Editing a minibinder against a cysteine rich repeat protein

The target, a Hyphomicrobiales cysteine rich repeat protein or one domain of it: MLGKSCGPDITKLCPTVNLGNGALVACLDSKIKQVSAKCQSDYAMATASIAKRDAAQDAIAQICNADAARLCPGMIPQDGNLLSCLLQATKVVSAACNQAITDAGYR

The starting minibinder, 89 residues long: DLFEEIYKDEKRLAKRLENSKSSELQKLYKEVLKFFEEIFEEIKKFFKDLKSDSKSSSFDKEKKLKRFKDYIMLRIDLFIGFAENIIDQ

Predicted complex (target, then binder):
Amino acid sequence: MLGKSCGPDITKLCPTVNLGNGALVACLDSKIKQVSAKCQSDYAMATASIAKRDAAQDAIAQICNADAARLCPGMIPQDGNLLSCLLQATKVVSAACNQAITDAGYR
Amino acid sequence: DLFEEIYKDEKRLAKRLENSKSSELQKLYKEVLKFFEEIFEEIKKFFKDLKSDSKSSSFDKEKKLKRFKDYIMLRIDLFIGFAENIIDQ
Repeated sequence: MLGKSCGPDITKLCPTVNLGNGALVACLDSKIKQVSAKCQSDYAMATASIAKRDAAQDAIAQICNADAARLCPGMIPQDGNLLSCLLQATKVVSAACNQAITDAGYR
Repeated sequence: DLFEEIYKDEKRLAKRLENSKSSELQKLYKEVLKFFEEIFEEIKKFFKDLKSDSKSSSFDKEKKLKRFKDYIMLRIDLFIGFAENIIDQ
């Protein structure tokens, strides 16, 4: 768990940080070269995993466009109905669209 | 859901602290409660803003939601590590 590997470093390097609003993340980012090797590695892995999901999310509308038009016609894009339709159609959407949904972390 | 996951984390951490006799741990208990209160208010504001957004497509809204969840959970993980390090001292 990232917090377990970084907890001692946070206590040492960020003792006066406001506990809410993201100040812990900002402090850790600013001092990443001073934290333990284990914390550095775990933090890098966590942020890289998030970045990979973000990239998949950016691509998903384009990748699944044809599947949405074919399988979910007339769906209103508001309130997430279109994505729900695609998730329910996992057996019939294209392999590329299925992979994109998985990579984006939607299932 | 996201609220349930976060509530579990708050309850677990608060239970370790609520009956502590140490003044340091009682101070931490108040900080834990404040941290999660602020997180819950941020989540409420996020969903209010997401619901009122009439310009974004459903894919854009799902992207925003997932990114928000990732960010919130990262912050909670780091905070729990901070708090547990103090408890375990």

The site was largely helical. Target L2, I10, L19 and L28 formed a hydrophobic patch, R53, D54 and D58 formed a charged stretch, and L83 lay beyond them. The binder laid its third helix across these and reached the target's L19 loop with its second. All structures and outcomes here were computed predictions, and no binding was measured. Each trial edited the parent, meaning the best design so far.

Trial 1 made L74K+D77M in the binder's third helix. L74 had grazed target L2, while D77 had touched L2 and hydrogen-bonded to the backbone of target L2 and G3. The predicted verdict was much worse binding. No reliable pose emerged. A charge beside nonpolar surface or the lost hydrogen bonds could have been responsible.

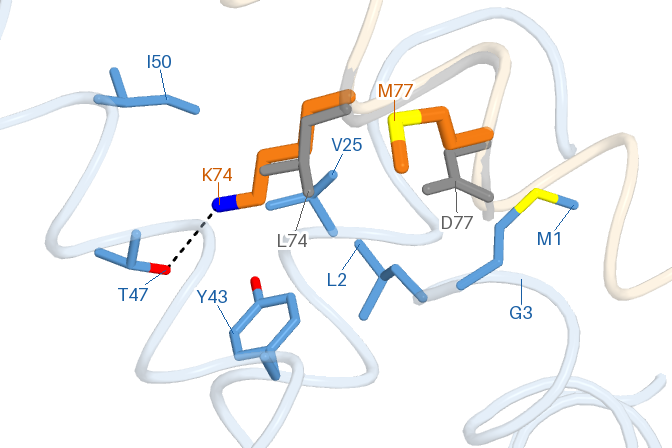
L74K+D77M near target L2, G3 and V25, with old side chains gray, new ones orange and target residues blue. Each close-up shows one of several predicted models, with close polar atoms joined by dashes; the text follows the consensus of the predictions, so the two can differ.

Trial 2 made F59D near the start of the third helix, where phenylalanine had rested on target I60 and L83. Predicted binding went up, and the variant became the parent. Aspartate hydrogen-bonded to the target backbone from G80 through L83. A short carboxylate accepts bonds well from backbone amides, which probably suited this loop-to-helix junction better than a ring did.

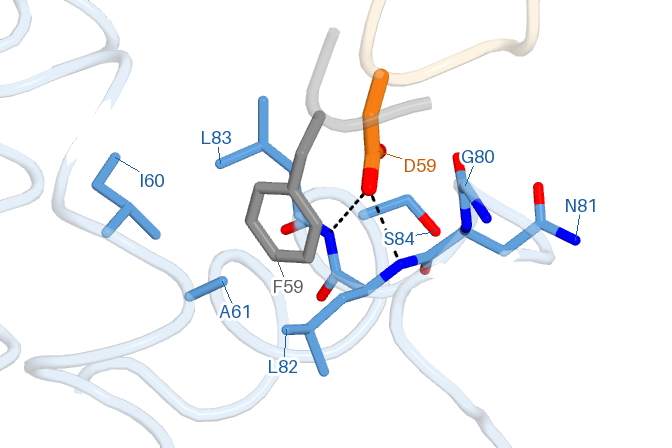
F59D beside target I60 and G80 through S84.

Trial 3 combined D59F+F82L, replacing that backbone-bonded aspartate and a third-helix ring that lay against target I10 and T11. The computed binding outlook was strongly negative. Binder F59 met target I60 and L82 without the hydrogen bonds, while the new leucine kept the ring's partners and added target L19. The reversal probably contributed, but the effect of F82L was not isolated.

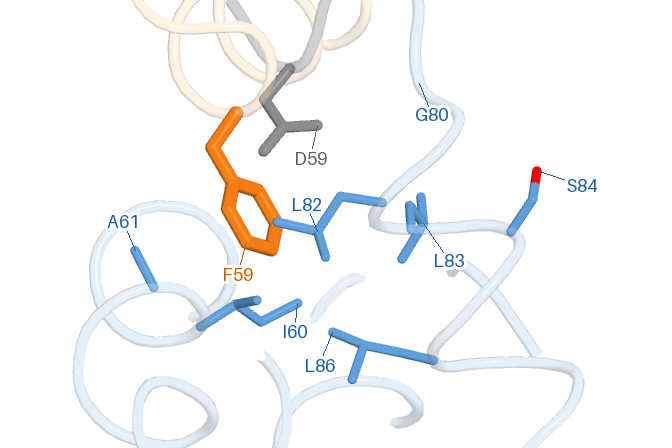
D59F beside target I60, G80, L82 and L83.

Trial 4 made L78I in the third helix, where leucine had nestled among target L2, I10, L24 and L28. The variant showed poorer predicted binding. Isoleucine kept those partners and added target V25, so the contacts did not explain the loss. Branching close to the backbone may have suited the helix less well.

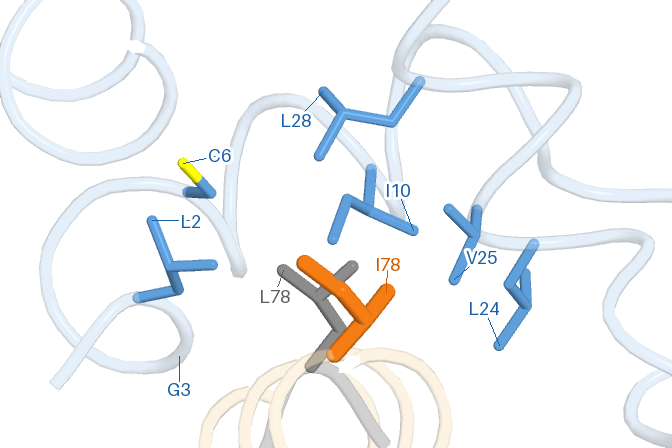
L78I among target L2, I10, L24, V25 and L28.

Trial 5 made K63Y, replacing a third-helix lysine that touched target Q57 and formed a salt bridge with D58. Modelled binding worsened greatly. The binder could not be placed with confidence, perhaps because tyrosine removed the charge pairing and added a rigid ring.

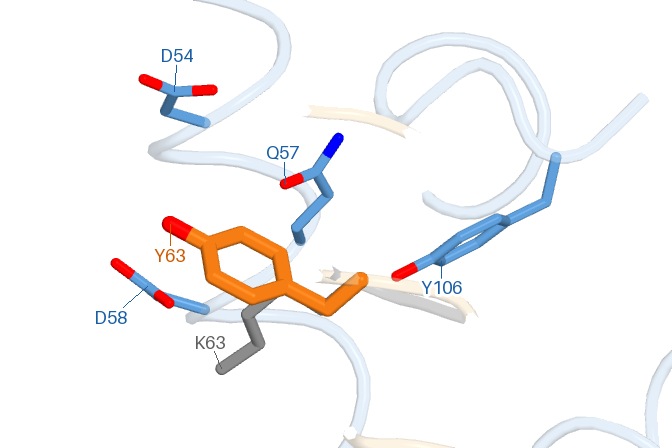
K63Y laid onto the parent's pose, near target Q57 and D58.

Trial 6 made D70F midway along the third helix. Aspartate had touched target I50 and paired with R53, although it also sat near the like charge of target D54. Predicted binding fell far below the parent's, with no dependable pose. The salt bridge may have outweighed any repulsion, or the ring may have been too bulky.

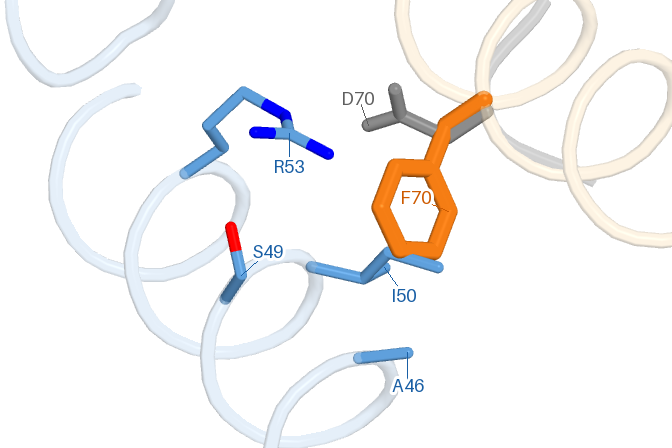
D70F laid onto the parent's pose, near target I50 and R53.

Trial 7 paired K66A+L74Q in the third helix. Lysine had touched target G105 and Y106 and bonded to the G105 backbone, while leucine had brushed target L2, V25, A46 and I50. The predicted outlook for binding was very poor, and the pose was uncertain. Either the lost lysine contacts or a polar amide in nonpolar surroundings could have done the harm.

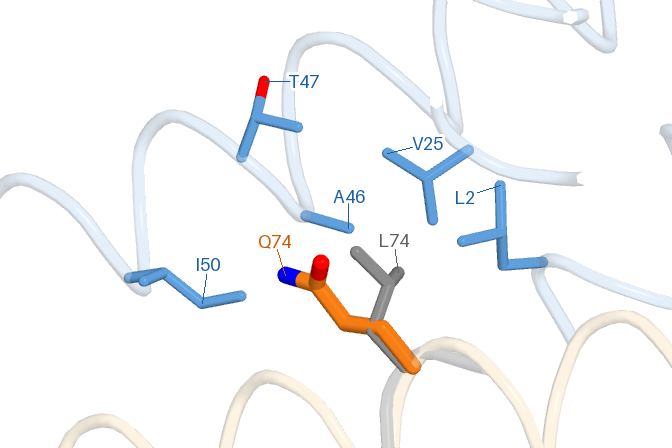
L74Q laid onto the parent's pose, near target L2, V25, A46 and I50.

Trial 8 made K66L alone, replacing the same lysine beside target G105 and Y106. The variant showed essentially unchanged predicted binding, and the parent was kept. Leucine still touched both residues without the hydrogen bond, suggesting that neither that bond nor the charge was essential.

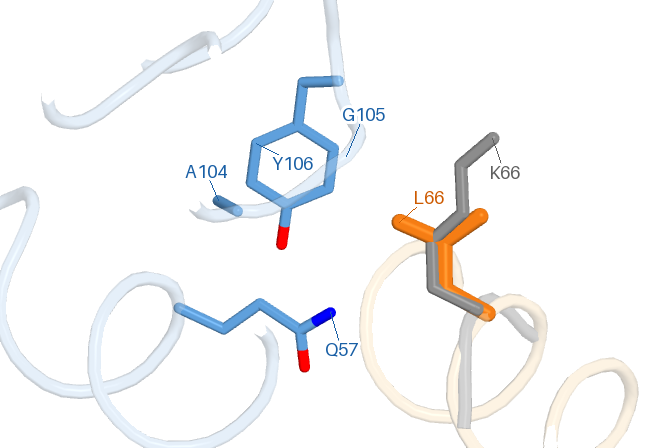
K66L beside target G105 and Y106.

Trial 9 combined K63W+N85W. Lysine had paired with target D58, while asparagine, late in the third helix, had lain against target G7 and P8 and hydrogen-bonded to T11. The computed verdict was far weaker binding. The pose shifted, with binder W63 reaching target R53, Q57, A104 and Y106, and W85 meeting target K4, G7 and P8. These contacts apparently could not replace the original polar ones, though neither edit could be singled out.

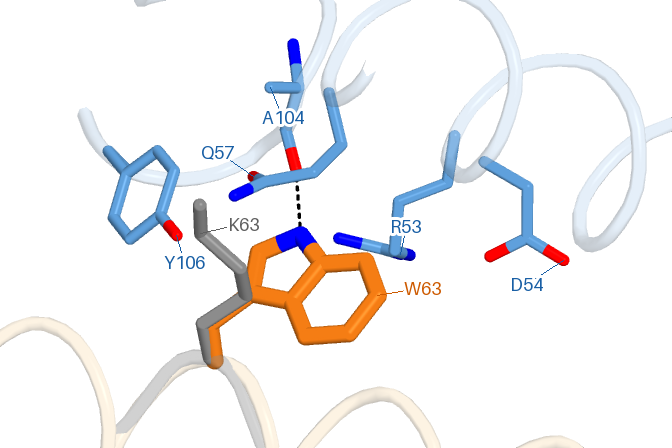
K63W near target R53, Q57 and Y106, with the old binder laid onto the new pose.

Trial 10 made L78T, changing the leucine seated among target L2, I10, L24 and L28. Modelled binding went down relative to the parent. Threonine reached only target L24 and V25. It is smaller and more polar, and it branches early as isoleucine does, so leucine's shape probably mattered.

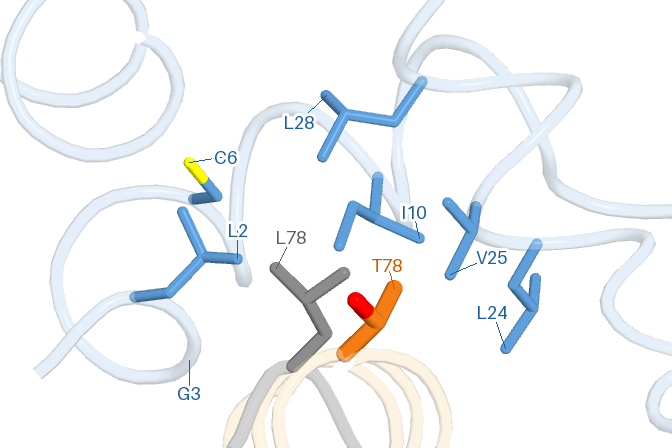
L78T among target L2, I10, L24, V25 and L28.

Trial 11 made L74A, shortening a leucine in only light contact with target L2, V25, A46 and I50. The modelled binding outlook was sharply negative, and no trustworthy pose remained. Leucine may have filled space or supported the helix in ways its sparse contacts concealed, which would also fit both earlier trials at this position.

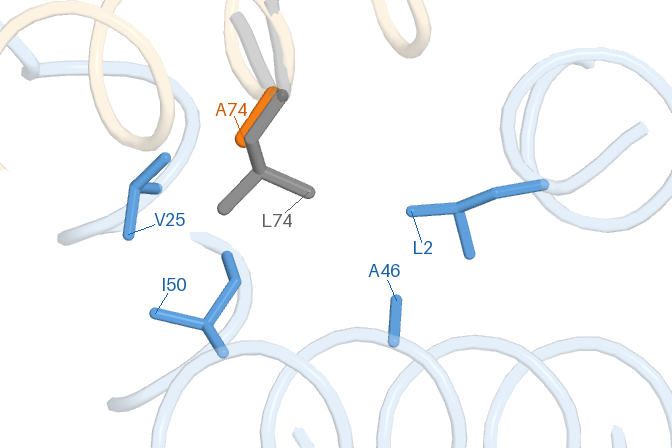
L74A laid onto the parent's pose, near target L2, V25, A46 and I50.

Trial 12 made R67A in the third helix. Arginine had formed salt bridges with target D54 and D58 and hydrogen bonds with Q57 and the D54 backbone. The variant showed weaker predicted binding. Alanine made no lasting contact, and binder K63 also lost its salt bridge. New bonds to target S84 elsewhere apparently did not compensate for the broken network.

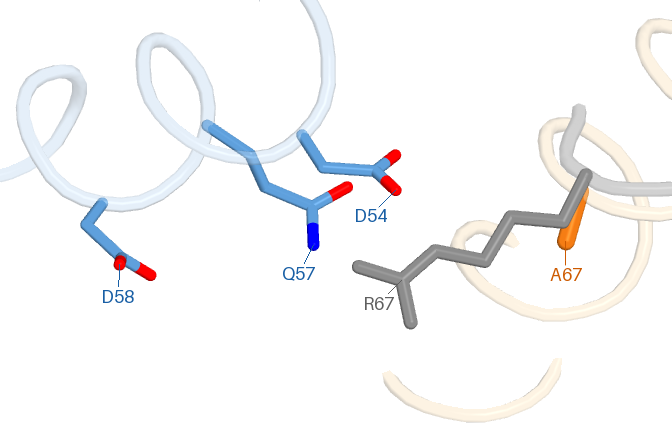
R67A facing target D54, Q57 and D58.

Trial 13 made R75N, replacing a third-helix arginine that bonded to the target G20 backbone and touched G22. Predicted binding improved, and R75N joined F59D in the parent. Asparagine only skimmed target G22, L24 and V25, but binder E31 now touched target V17 and bonded to the backbone of N18 and L19. The shorter side chain may have let that loop settle against the second helix.

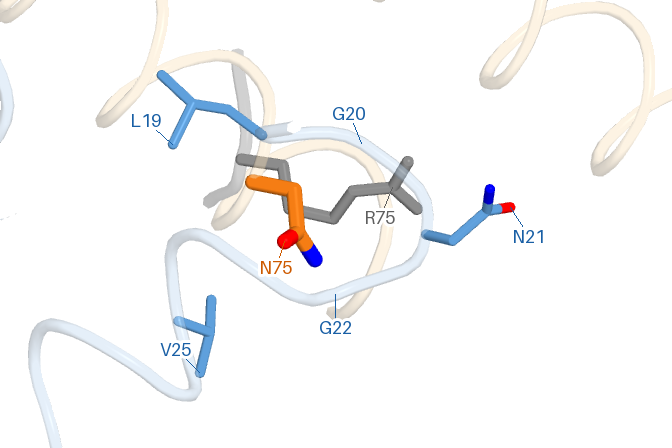
R75N near target G20, G22 and V25.

Trial 14 made N85F, replacing the asparagine that rested on target G7 and P8 and bonded to T11. Computed binding dropped below the parent's. Phenylalanine kept the packing but lost the hydrogen bond, and binder E31 lost its backbone bonds too. A small, neutral polar group seemed the better match here.

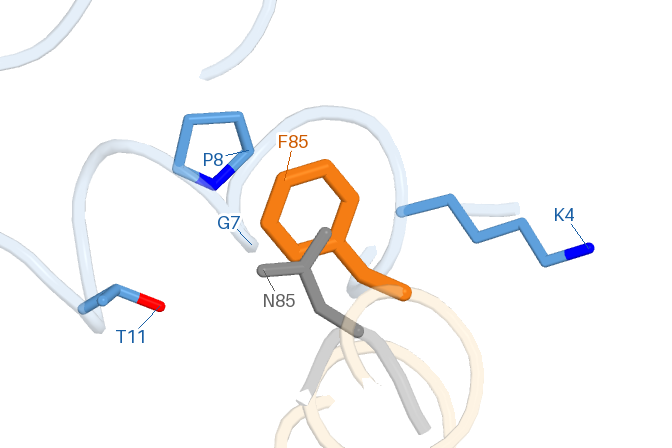
N85F beside target G7, P8 and T11.

Trial 15 made E31K+E41K in the second helix. E31 had held target V17 through L19, whereas E41 had no persistent target contact. The predicted binding outlook was negative. Binder K31 merely grazed target P15, K41 stayed unengaged, and binder K34 lost a bond to target N18. Lysine's side chain cannot accept backbone hydrogen bonds, a plausible cause, although E41K may have contributed.

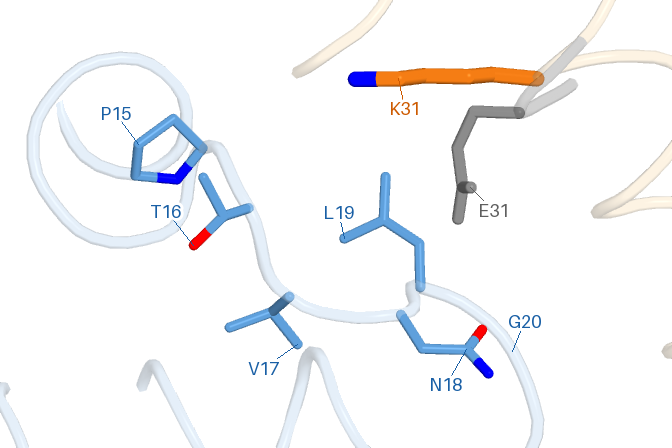
E31K beside the target loop from P15 to G20.

Trial 16 combined F35L+N85E. The second-helix phenylalanine had covered target L19 and G20, and asparagine had bonded to target T11. The variant showed much poorer modelled binding. Leucine reached only target L19, glutamate touched target G7, P8 and T11 without the bond, and binder E31 lost its hold on the loop. Either edit could have loosened the interface.

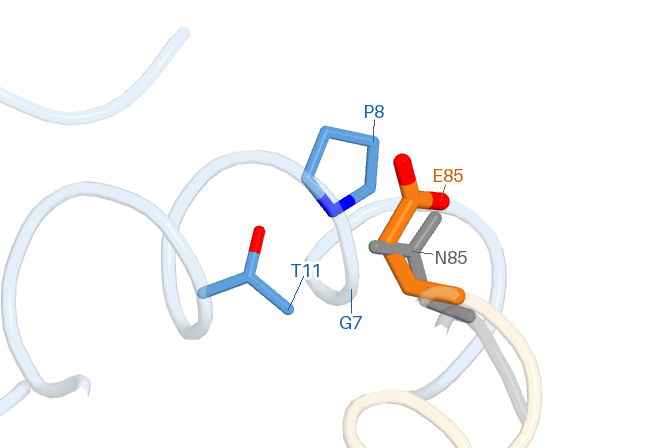
N85E beside target G7, P8 and T11.

Trial 17 made E31D+D59F. Glutamate had bonded to the backbone of target N18 and L19, and aspartate to that of target L82 and L83. The modelled verdict was a large loss of binding. Binder D31 made no stable contact, perhaps for lack of reach, and F59 only packed against target P77 and L83. Both sets of backbone bonds probably mattered, in unknown proportion.

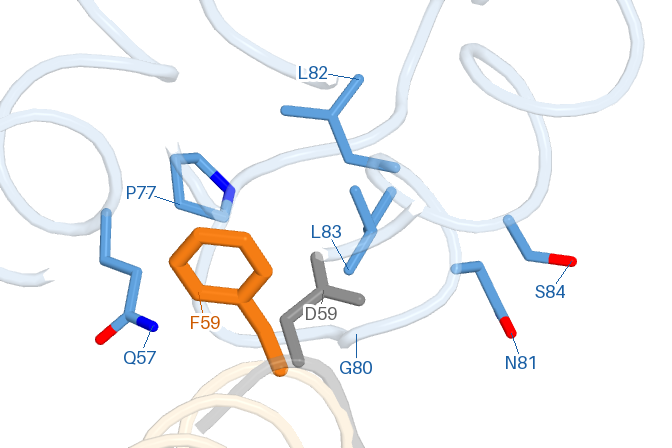
D59F near target P77, G80, L82 and L83.

Trial 18 made E38R in the second helix, where glutamate had leaned on target N21. Predicted binding was far down against the parent. Arginine only brushed target N18, L19 and G20. Binder Y71 gained bonds to the loop, but binder E31 lost its own, suggesting that a long, positive side chain disturbed the fit there.

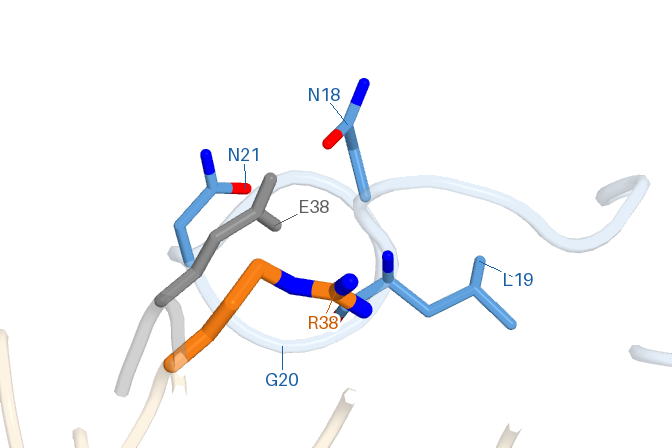
E38R beside target N18 through N21.

Trial 19 paired E38S+K66S. Glutamate had touched target N21, while lysine had touched target Y106 and bonded to the G105 backbone. The computed binding outlook was positive, and both edits were kept. Binder S38 lightly met target G20 and N21, and S66 hydrogen-bonded to target Q57. Binder S57 and D59 also gained contacts with target G80 and N81, respectively. Smaller side chains may have eased the fit, but neither serine was tested alone.

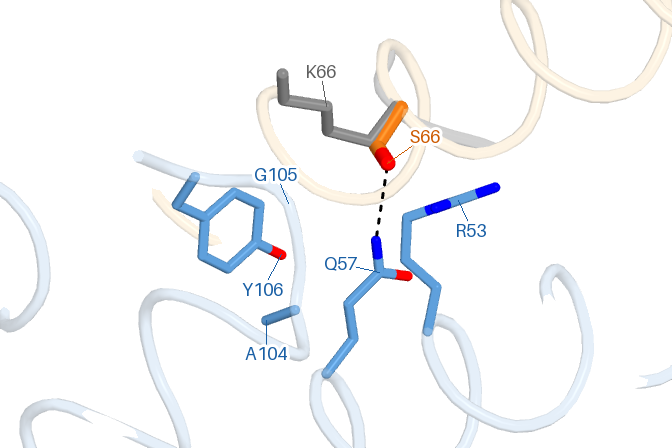
K66S near target Q57, G105 and Y106.

The best design overall carried E38S+F59D+K66S+R75N. It had a confidently modelled interface and was predicted to bind far better than the starting design.

Its sequence: DLFEEIYKDEKRLAKRLENSKSSELQKLYKEVLKFFESIFEEIKKFFKDLKSDSKSSSDDKEKKLSRFKDYIMLNIDLFIGFAENIIDQ

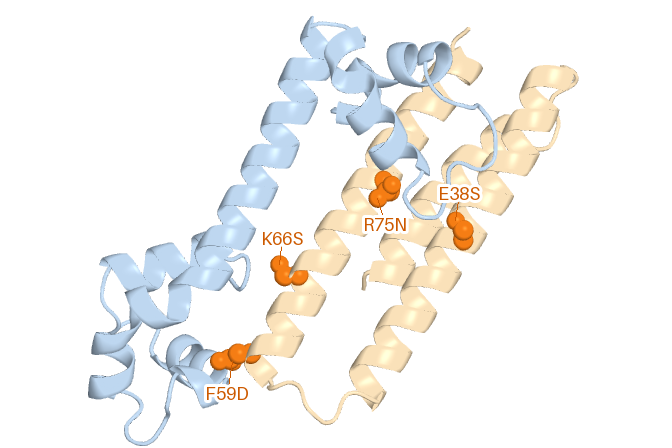
The final complex, with the target pale blue, the binder pale orange and side chains changed from the start as orange spheres.

The predictions favored a binder that combined hydrophobic packing with bonds to the target's exposed backbone. Binder L78 fitted the hydrophobic patch better than isoleucine or threonine, with binder F35, F79 and F82 covering target L19. Binder L74 mattered more than its light early contacts implied. Aspartate was favored at binder position 59, facing target G80 through L83, and glutamate appeared best at 31, facing target N18 and L19, though that evidence came from paired edits. Across the charged stretch, the predictions favored complementary charges, with binder K63 and R67 against the target's aspartates and binder D70 against target R53.

Elsewhere they favored compact polar side chains on the binder: asparagine at 75 and 85, and serines together at 38 and 66, the latter position also tolerating leucine. They argued against aromatic rings at 59, 63, 70 and 85, arginine at 38, and trimming 67 or 74 to alanine.